# Side-chain replacements in a nanobody against dihydroorotate dehydrogenase

The target is dihydroorotate dehydrogenase from Hyphomicrobiales.

Target sequence, possibly a single domain: MSNTNTRLIYKIATPVSLAAARHSGRYDGMAVDAADGYMHFSTAAQLGETLRLHFKGQSDLVILAVRTSDLAEHLLWEPSRGGQLFPHLHGGPLEMGAVEWEASVSVDDEGNCTLPEAVE

Starting nanobody, numbered sequentially like the target rather than by an antibody scheme: ELQLVESGGGLVQAGGSLTVSCAASGRTLGILRIGWSRQAPGKERELVAVIFWNGWIRYADTVKGRFTISRDNAKNTLYLQMNSLKPEDTAMYYCAAKLDDDPYTTYWGQGTQVTVSG

A model of the two together, with the target as the first chain:
């Protein structure tokens, strides 16, 4: 059912949303994650379209690359945009120790952005 | 465009039952991710139950076995049947929906208050 062959999944964040996590080691996500009751992630193949469609004009984004192996049973693959399965983290904050790398990205008003080279 | 109007809240004794409803207009419920969240005073809003775009249903652990989510596509209405109510279930209950092409935008209703005494 789920596509678990992906070693890394990607969280779209902001420096503001990450500020407390830099101190506590636990990231609570963005406002939408709290409202939905799970943390939204994308695979490498899904990330560009997610940025283009839903993050237009946002010049201060951070991509967190997170190891799927560190999320265990709390990672569920659930239907979202276009009926595709997307990785969703249920059951609490993201432990920052699961983050392998971070990179800044910007999305212009038309939805264009350059993904970090490490996304794959 | 999409509007959600909750109803059916009220005061109920512990151990009792109550059904809350969410009437949708502007879009057909059958193609939405739609569900219920609740917020108690001084607490963060929490997911209670959801029907995903493919019809999968998920419940919060705190309500599993006591609450049932369902929808009636002919009436374009979402329901939450709440049984074995506890004082801890006291909260404002909100209907929440997402369109299939925009998972980052949530449409909320105004909420309906459920108060469990006893």
């Amino acid at each position: 059912m789920s596509n678990t062959n992906t070693r890394l999944i990607y969280k779209i964040a902001t420096p503001v949303s990450l500020a407390a996590a830099r101190h506590s080691g636990r990231y609570d996500g963005m406002a939408v994650d709290a409202a939905d009751g799970y943390m939204h992630f994308s695979t490498a193949a899904q990330l560009g379209e997610t940025l283009r469609l839903h993050f237009k004009g946002q010049s201060d984004l951070v991509i967190l690359a997170v190891r799927t192996s560190d999320l265990a049973e709390h990672l569920l693959w659930e239907p979202s945009r276009g009926g595709q399965l997307f990785p969703h983290l249920h059951g609490g904050p993201l432990e920052m120790g699961a983050v392998e790398w971070e990179a800044s990205v910007s999305v212009d008003d038309e939805g264009n952005c350059t993904l970090p080279e490490a996304v794959e | 465009e999409l509007q959600l109007v909750e109803s059916g809240g009220g005061l109920v004794q512990a151990g009792g039952s109550l059904t809350v409803s969410c009437a949708a207009s502007g879009r057909t419920l059958g193609i939405l991710r739609i569900g219920w969240s609740r917020q108690a005073p001084g607490k963060e809003r929490e997911l209670v139950a959801v029907i995903f775009w493919n019809g999968w249903i998920r419940y919060a652990d705190t309500v599993k076995g006591r609450f049932t989510i369902s929808r009636d596509n002919a009436k374009n209405t979402l329901y939450l049947q709440m049984n074995s109510l506890k004082p801890e279930d006291t909260a404002m209950y909100y209907c929440a929906a997402k369109l299939d092409d925009d998972p980052y935008t949530t449409y909320w209703g105004q909420g309906t208050q459920v108060t469990v005494s006893g």

Every structure and binding outcome here is computed, and none has been measured.

## Y104N

Carrying Y104N, the binder is predicted to bind far more weakly than the starting design. Y104, in CDR3, rests among target V32, H40, T50, H54 and F55, and with asparagine there the binder has no reliably modelled placement. A small polar amide probably cannot fill a site lined largely by rings and nonpolar groups. The starting design remains the parent sequence, the best so far and the base for the next variant.

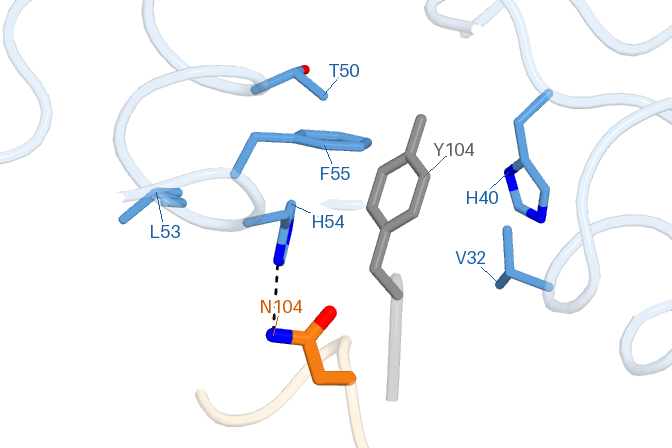
Y104N among target V32, H40, T50, L53, H54 and F55, with the old side chain gray, the new one orange and target residues blue. In every panel, a dashed line is a polar contact in that particular model; some don't hold up in repeat predictions, and the text doesn't count them.

## W53N and P103L

Once W53N and P103L are made, binding is expected to decrease relative to the parent sequence. In CDR2, W53 lies against target P79 and S80, whereas asparagine finds no lasting partner. In CDR3, leucine keeps the proline's contact with target R81 but loses target H54. New contacts from binder L32 to target S80 and binder R33 to target Y38 do not compensate. Either replacement could be responsible.

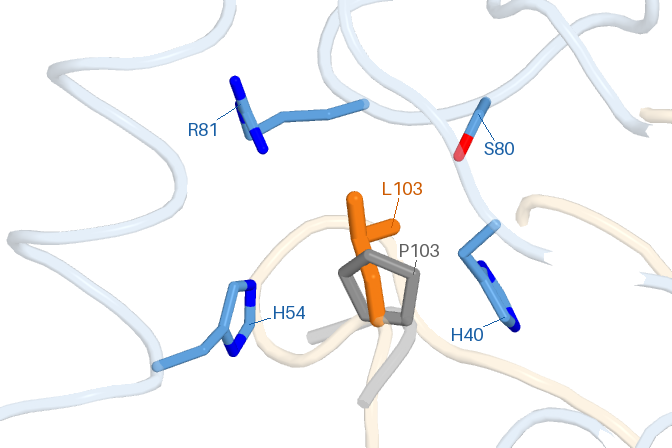
P103L beside target H40, H54, S80 and R81.

## F52L and W56S

Consider F52L with W56S, a pair predicted to worsen binding. Both CDR2 rings lean on target P79, and F52 also meets target E78. Leucine only grazes E78, serine holds no consistent contact, and neighboring binder residues W53 and N54 lose packing too. Aromatic faces sit well against proline rings, so removing these two plausibly loosens the whole loop's hold.

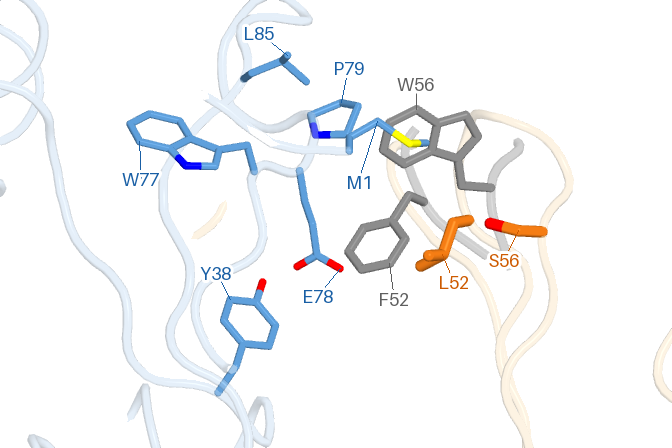
F52L and W56S near target W77, E78, P79 and L85.

## F52N and K98Y

For F52N with K98Y, the prediction is a large regression from the parent sequence. The variant removes both the ring that covers target E78 and P79 and the CDR3 charge that pairs with target D36. No trustworthy arrangement of the complex emerges, so the new side chains' contacts are unknown and the loss cannot be divided between them.

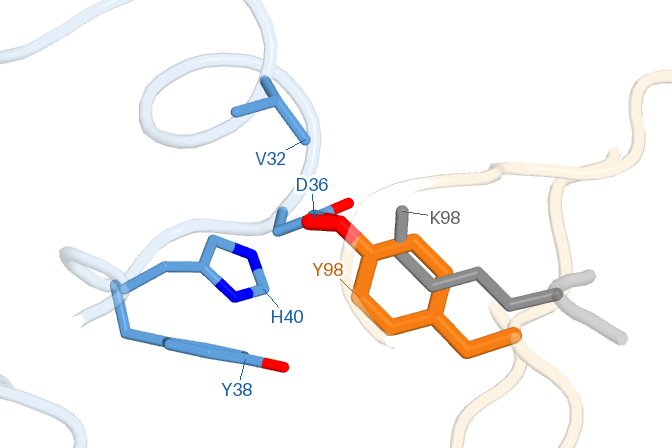
K98Y beside target V32, D36, Y38 and H40.

## W56I and Y104K

With W56I and Y104K, predicted affinity drops sharply. The binder gives up the tryptophan on target P79 and the tyrosine in the site around target F55, and it no longer docks convincingly. Lysine is long, but it has no flat face and its charge is costly to bury. That fits the result for Y104N, although W56I may contribute here.

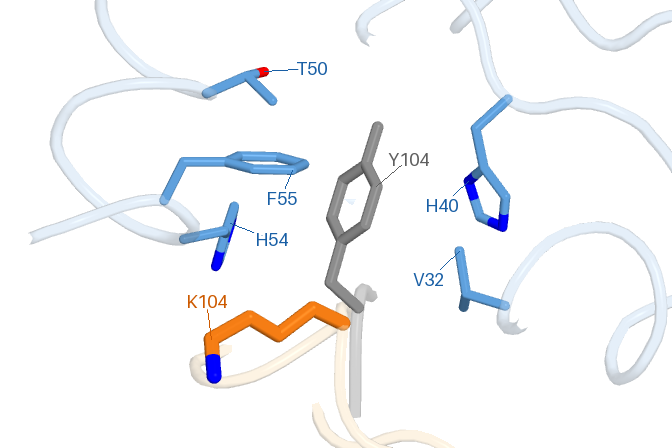
Y104K, with the variant laid onto the earlier design's pose, among target V32, H40, T50, H54 and F55.

## F52R

Carrying F52R, the binder is impaired in modelled binding relative to the parent sequence. Arginine leaves target E78 and P79 and merely brushes target H90. Binder N54 and W56 also come off P79, and binder W53 off target S80, although binder R33 gains a salt bridge to target D36. A nearby glutamate does not guarantee that a new arginine will pair with it, and the phenyl ring seems more useful for seating CDR2.

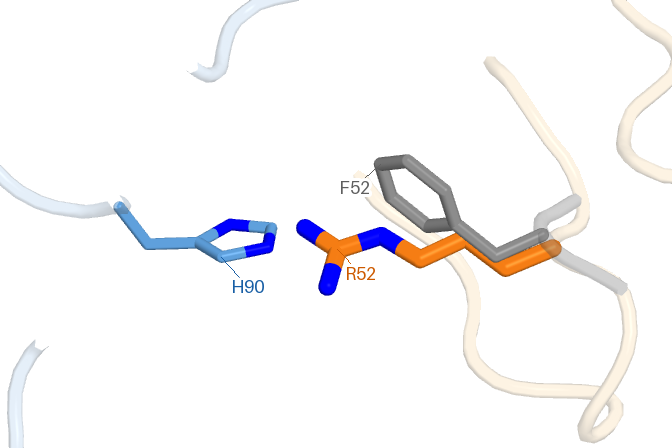
F52R near target H90, with the old binder laid onto the new pose.

## W53T and D101W

Once W53T and D101W are introduced, binding is expected to increase. Threonine retains only a glancing contact with target P79, where tryptophan covered P79 and S80. Binder position 101, in CDR3, skims target H54 and R81 both before and after, and binder P103 loses its packing on H54. These contacts do not explain the gain, and neither replacement can be credited alone. Both enter the parent sequence.

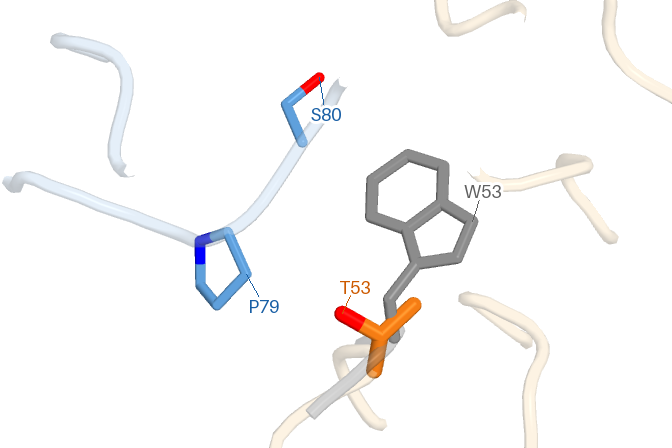
W53T beside target P79 and S80.

## R58Y and K98T

Consider R58Y with K98T, which leaves predicted binding about where it is. In CDR2, tyrosine reproduces the arginine's packing against target L76 and H90 and its hydrogen bond to H90. Threonine gives up the lysine's salt bridge to target D36, but binder R33 takes over that partner, which may offset the loss. Neither replacement is kept.

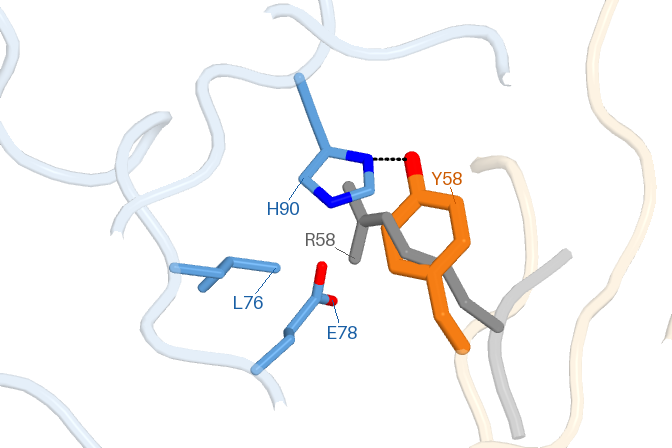
R58Y beside target L76, E78 and H90.

## L32Q

For L32Q, the prediction is an improvement on the parent sequence. This CDR1 leucine has no persistent target contact, whereas glutamine lies against target S80 and hydrogen-bonds to its backbone. Elsewhere, binder R33 gains packing on target Y38 and a salt bridge to target E78, and binder D100 gains a hydrogen bond to the backbone of target G82. The amide may fix CDR1 in a position that helps these other contacts form. L32Q is carried forward.

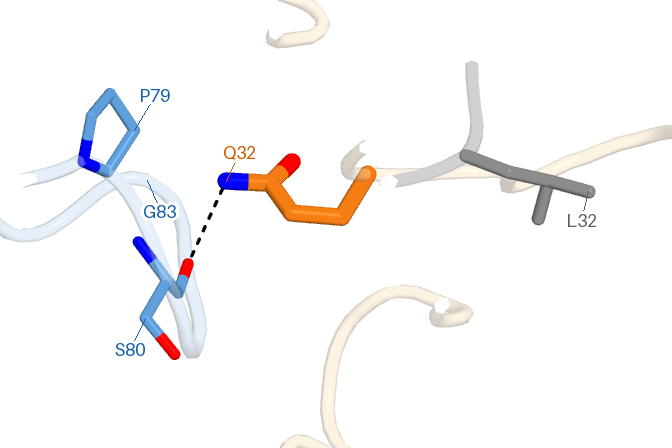
L32Q beside target P79, S80 and G83.

## D102N

With D102N, affinity is predicted to stay about level. Aspartate and asparagine at this CDR3 position both make only marginal contact with target H54. The two are nearly the same shape, so the result suggests that the negative charge matters little here. The parent sequence keeps D102.

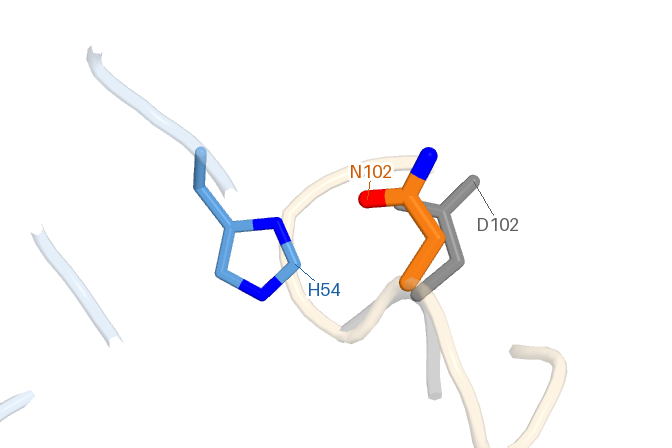
D102N beside target H54.

## R33W and D102N

Carrying R33W and D102N, the binder is severely impaired in predicted binding. Tryptophan in CDR1 preserves a hydrogen bond to target Y38, but loses the arginine's packing on that ring and its salt bridge to target E78. Binder N102 still just skims target H54. Because D102N alone changes little in this same parent sequence, R33W is the likely cause, and the variant is set aside.

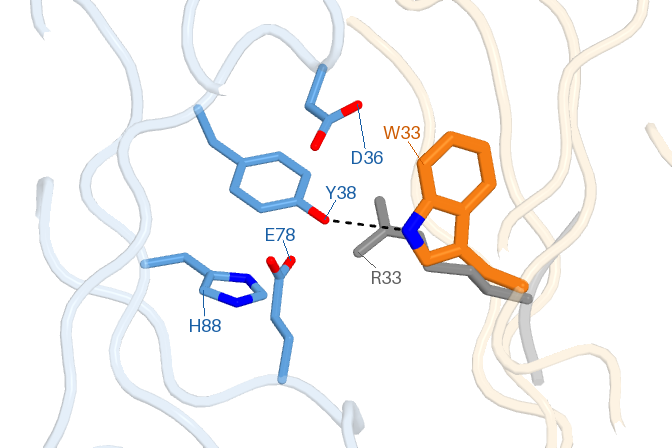
R33W among target D36, Y38, E78 and H88.

## W56T

Once W56T is made, binding is expected to fall far below that of the parent sequence. The tryptophan spans target M1, P79 and L85, a nonpolar surface that threonine seems too short to reach. The links from binder R33 to target E78 and from binder D100 to target G82 also disappear, while new contacts form around target D36 and G37. Losing one large ring apparently shifts the binder well beyond CDR2.

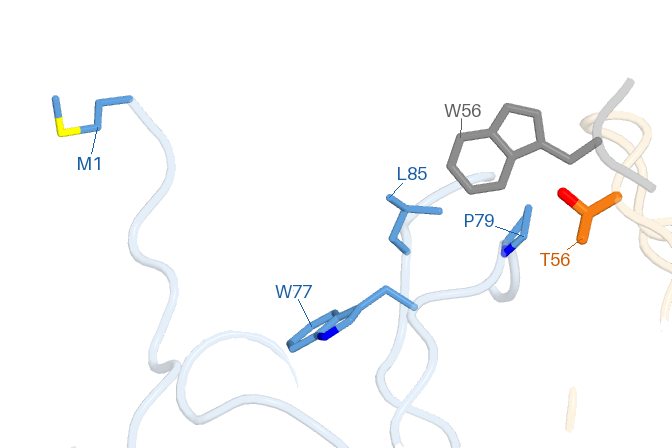
W56T near target M1, W77, P79 and L85.

## F52Y

Consider F52Y, which is predicted to worsen binding greatly. Locally it looks attractive, since tyrosine keeps the packing on target E78 and P79 and adds a hydrogen bond to E78. However, binder R33 loses its salt bridge to that same glutamate. The hydroxyl may compete for the carboxylate or displace it, so a new hydrogen bond has to be weighed against whatever it disturbs.

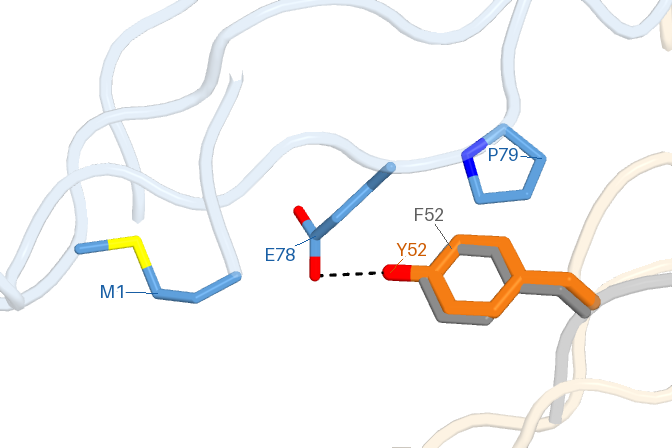
F52Y beside target M1, E78 and P79.

## T53D and D102N

For T53D with D102N, the computed result is an improvement on the parent sequence. Neither threonine nor aspartate at binder position 53 holds a target contact, and position 102 stays at the fringe of target H54. The gain in packing is elsewhere, between binder W101 and target L53. Since D102N alone is neutral, T53D or the combination probably acts indirectly, by a route the contacts do not reveal. Both replacements join the parent sequence.

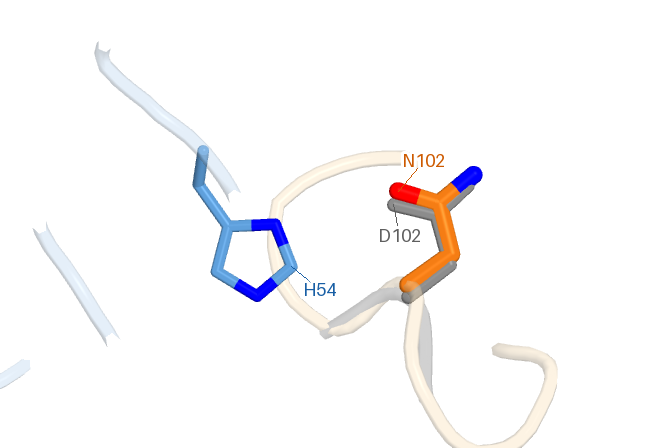
D102N next to target H54.

## Q32F

With Q32F, predicted affinity falls steeply. Glutamine lies along target P79 and S80 and bonds to the S80 backbone, while phenylalanine cannot make that bond and settles on nothing. Binder R33, D100 and W101 also lose their respective links to target E78, G82 and L53. This supports the idea that the glutamine helps organize a wider set of contacts.

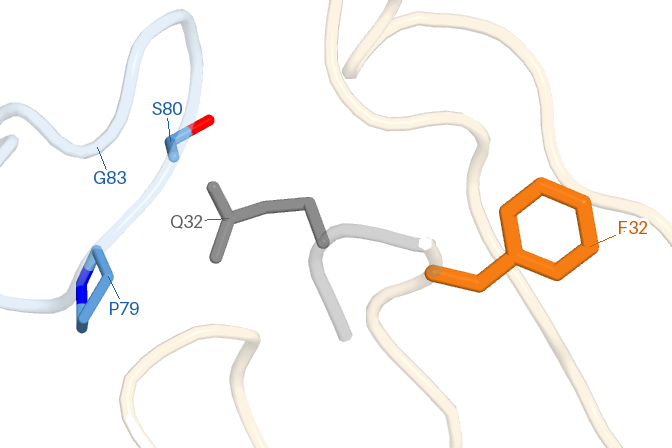
Q32F beside target P79, S80 and G83.

## F52Y and Y104I

Carrying F52Y and Y104I, the binder is expected to bind far worse than the parent sequence, and its position on the target becomes uncertain. Isoleucine is nonpolar, but its short, branched shape probably cannot reach across target V32, H40, T50, H54 and F55 as tyrosine does. F52Y, beside target E78, is already damaging alone, so the cost of Y104I is not isolated.

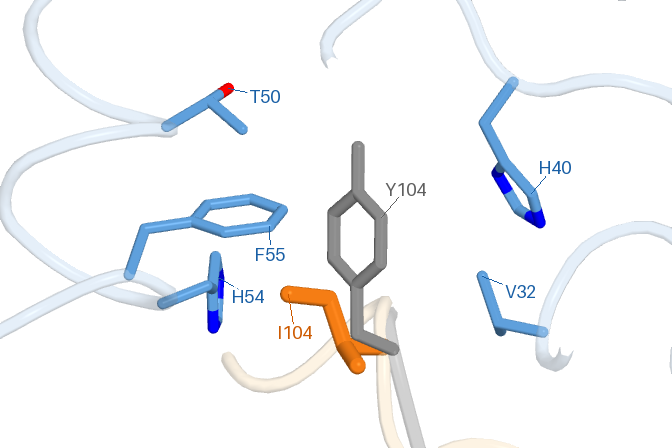
Y104I among target V32, H40, T50, H54 and F55.

## Q32L and W56I

Once Q32L and W56I are combined, binding is expected to decrease greatly. Leucine retains the packing on target P79 and S80 but lacks the amide that bonds to the backbone. Isoleucine loses the tryptophan's hold on target P79 and L85, and the salt bridge from binder R33 to target E78 goes too. The earlier single replacements at both positions suggest that each change may contribute.

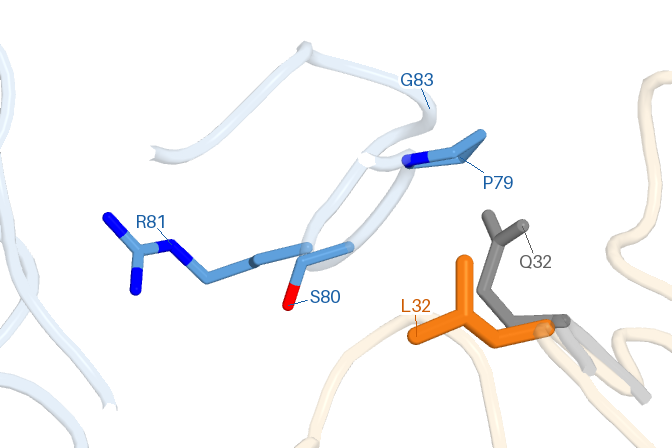
Q32L beside target P79, S80, R81 and G83.

## R33K and R58H

Consider R33K with R58H, a pair that makes modelled binding much worse. Lysine keeps the hydrogen bond to target Y38, and histidine still bonds to and rests on target H90. In the parent sequence, however, both arginines form salt bridges with target E78, and neither new residue does. Their packing on target Y38 and L76 is also lost. Arginine's reach and flat, charged tip probably matter at one or both positions.

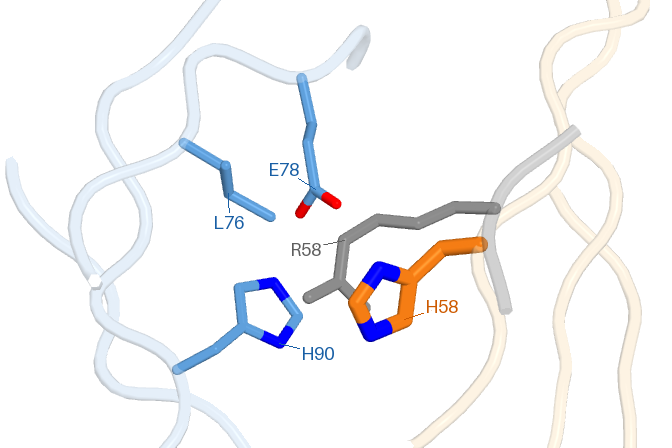
R58H beside target L76, E78 and H90.

## Q32Y and T106S

For Q32Y with T106S, the prediction is a large step back from the parent sequence. Tyrosine touches target S80 without the glutamine's backbone hydrogen bond, and serine in CDR3 loses the threonine's hydrogen bond to target D36. Binder W101 gains packing on target S80 and G83, but binder R33 again parts from target E78. The pattern resembles Q32F, though T106S may share the responsibility.

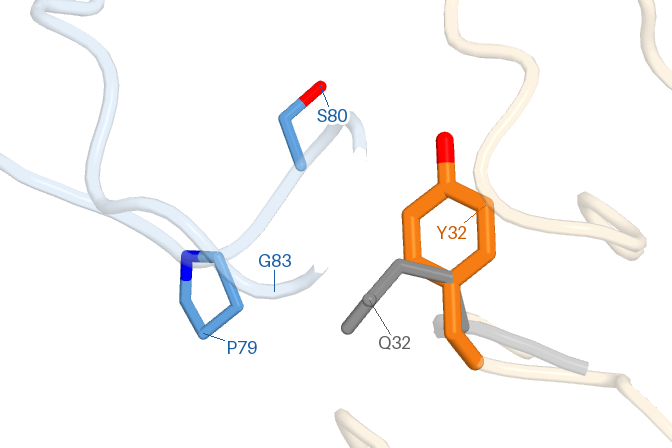
Q32Y beside target P79, S80 and G83.

## The design with L32Q, W53D, D101W and D102N

The best design overall is the variant made by T53D and D102N, which also inherits D101W and L32Q. Its predicted binding is far better than that of the starting design, and its interface is modelled with confidence.

Final sequence: ELQLVESGGGLVQAGGSLTVSCAASGRTLGIQRIGWSRQAPGKERELVAVIFDNGWIRYADTVKGRFTISRDNAKNTLYLQMNSLKPEDTAMYYCAAKLDWNPYTTYWGQGTQVTVSG

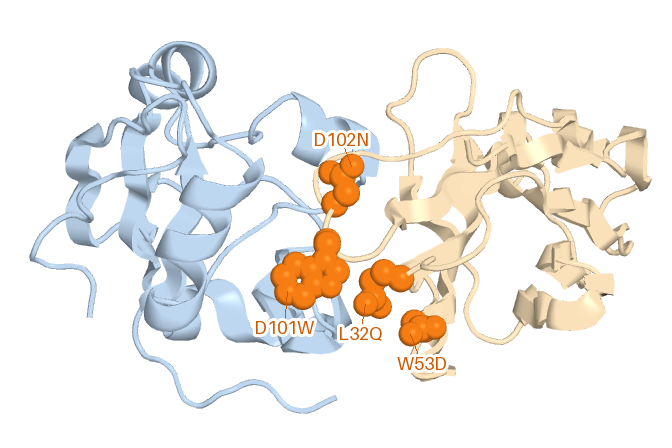
The whole final complex, with the target pale blue, the binder pale orange and the side chains that differ from the start as orange spheres.

## What this target wants from a binder

The predictions favor aromatic side chains in two places. Binder Y104 fills the site formed by target V32, H40, T50, H54 and F55, and every variant lacking it loses a dependable placement. Binder F52 and W56 cover target P79, with W56 extending to target L85.

Around these rings, the predictions favor precise polar contacts: glutamine at binder position 32 for the backbone of target S80, and arginine at 33 for target Y38 and E78. Binder R58 engages target L76, E78 and H90, binder K98 and T106 hold target D36, and binder D100 bonds to the backbone of target G82. Positions 58 and 98 show some latitude, accepting tyrosine and threonine together in an earlier parent sequence. Binder D53, W101 and N102 are favored too, although each arrives as part of a pair.

The predictions argue against shrinking the rings at binder positions 52, 56 and 104, adding a hydroxyl or positive charge at 52, and putting leucine or an aromatic residue at 32. They also favor protecting the salt bridge from binder R33 to target E78. Once it has formed, every variant that loses it fares far worse, even when the replacement looks conservative.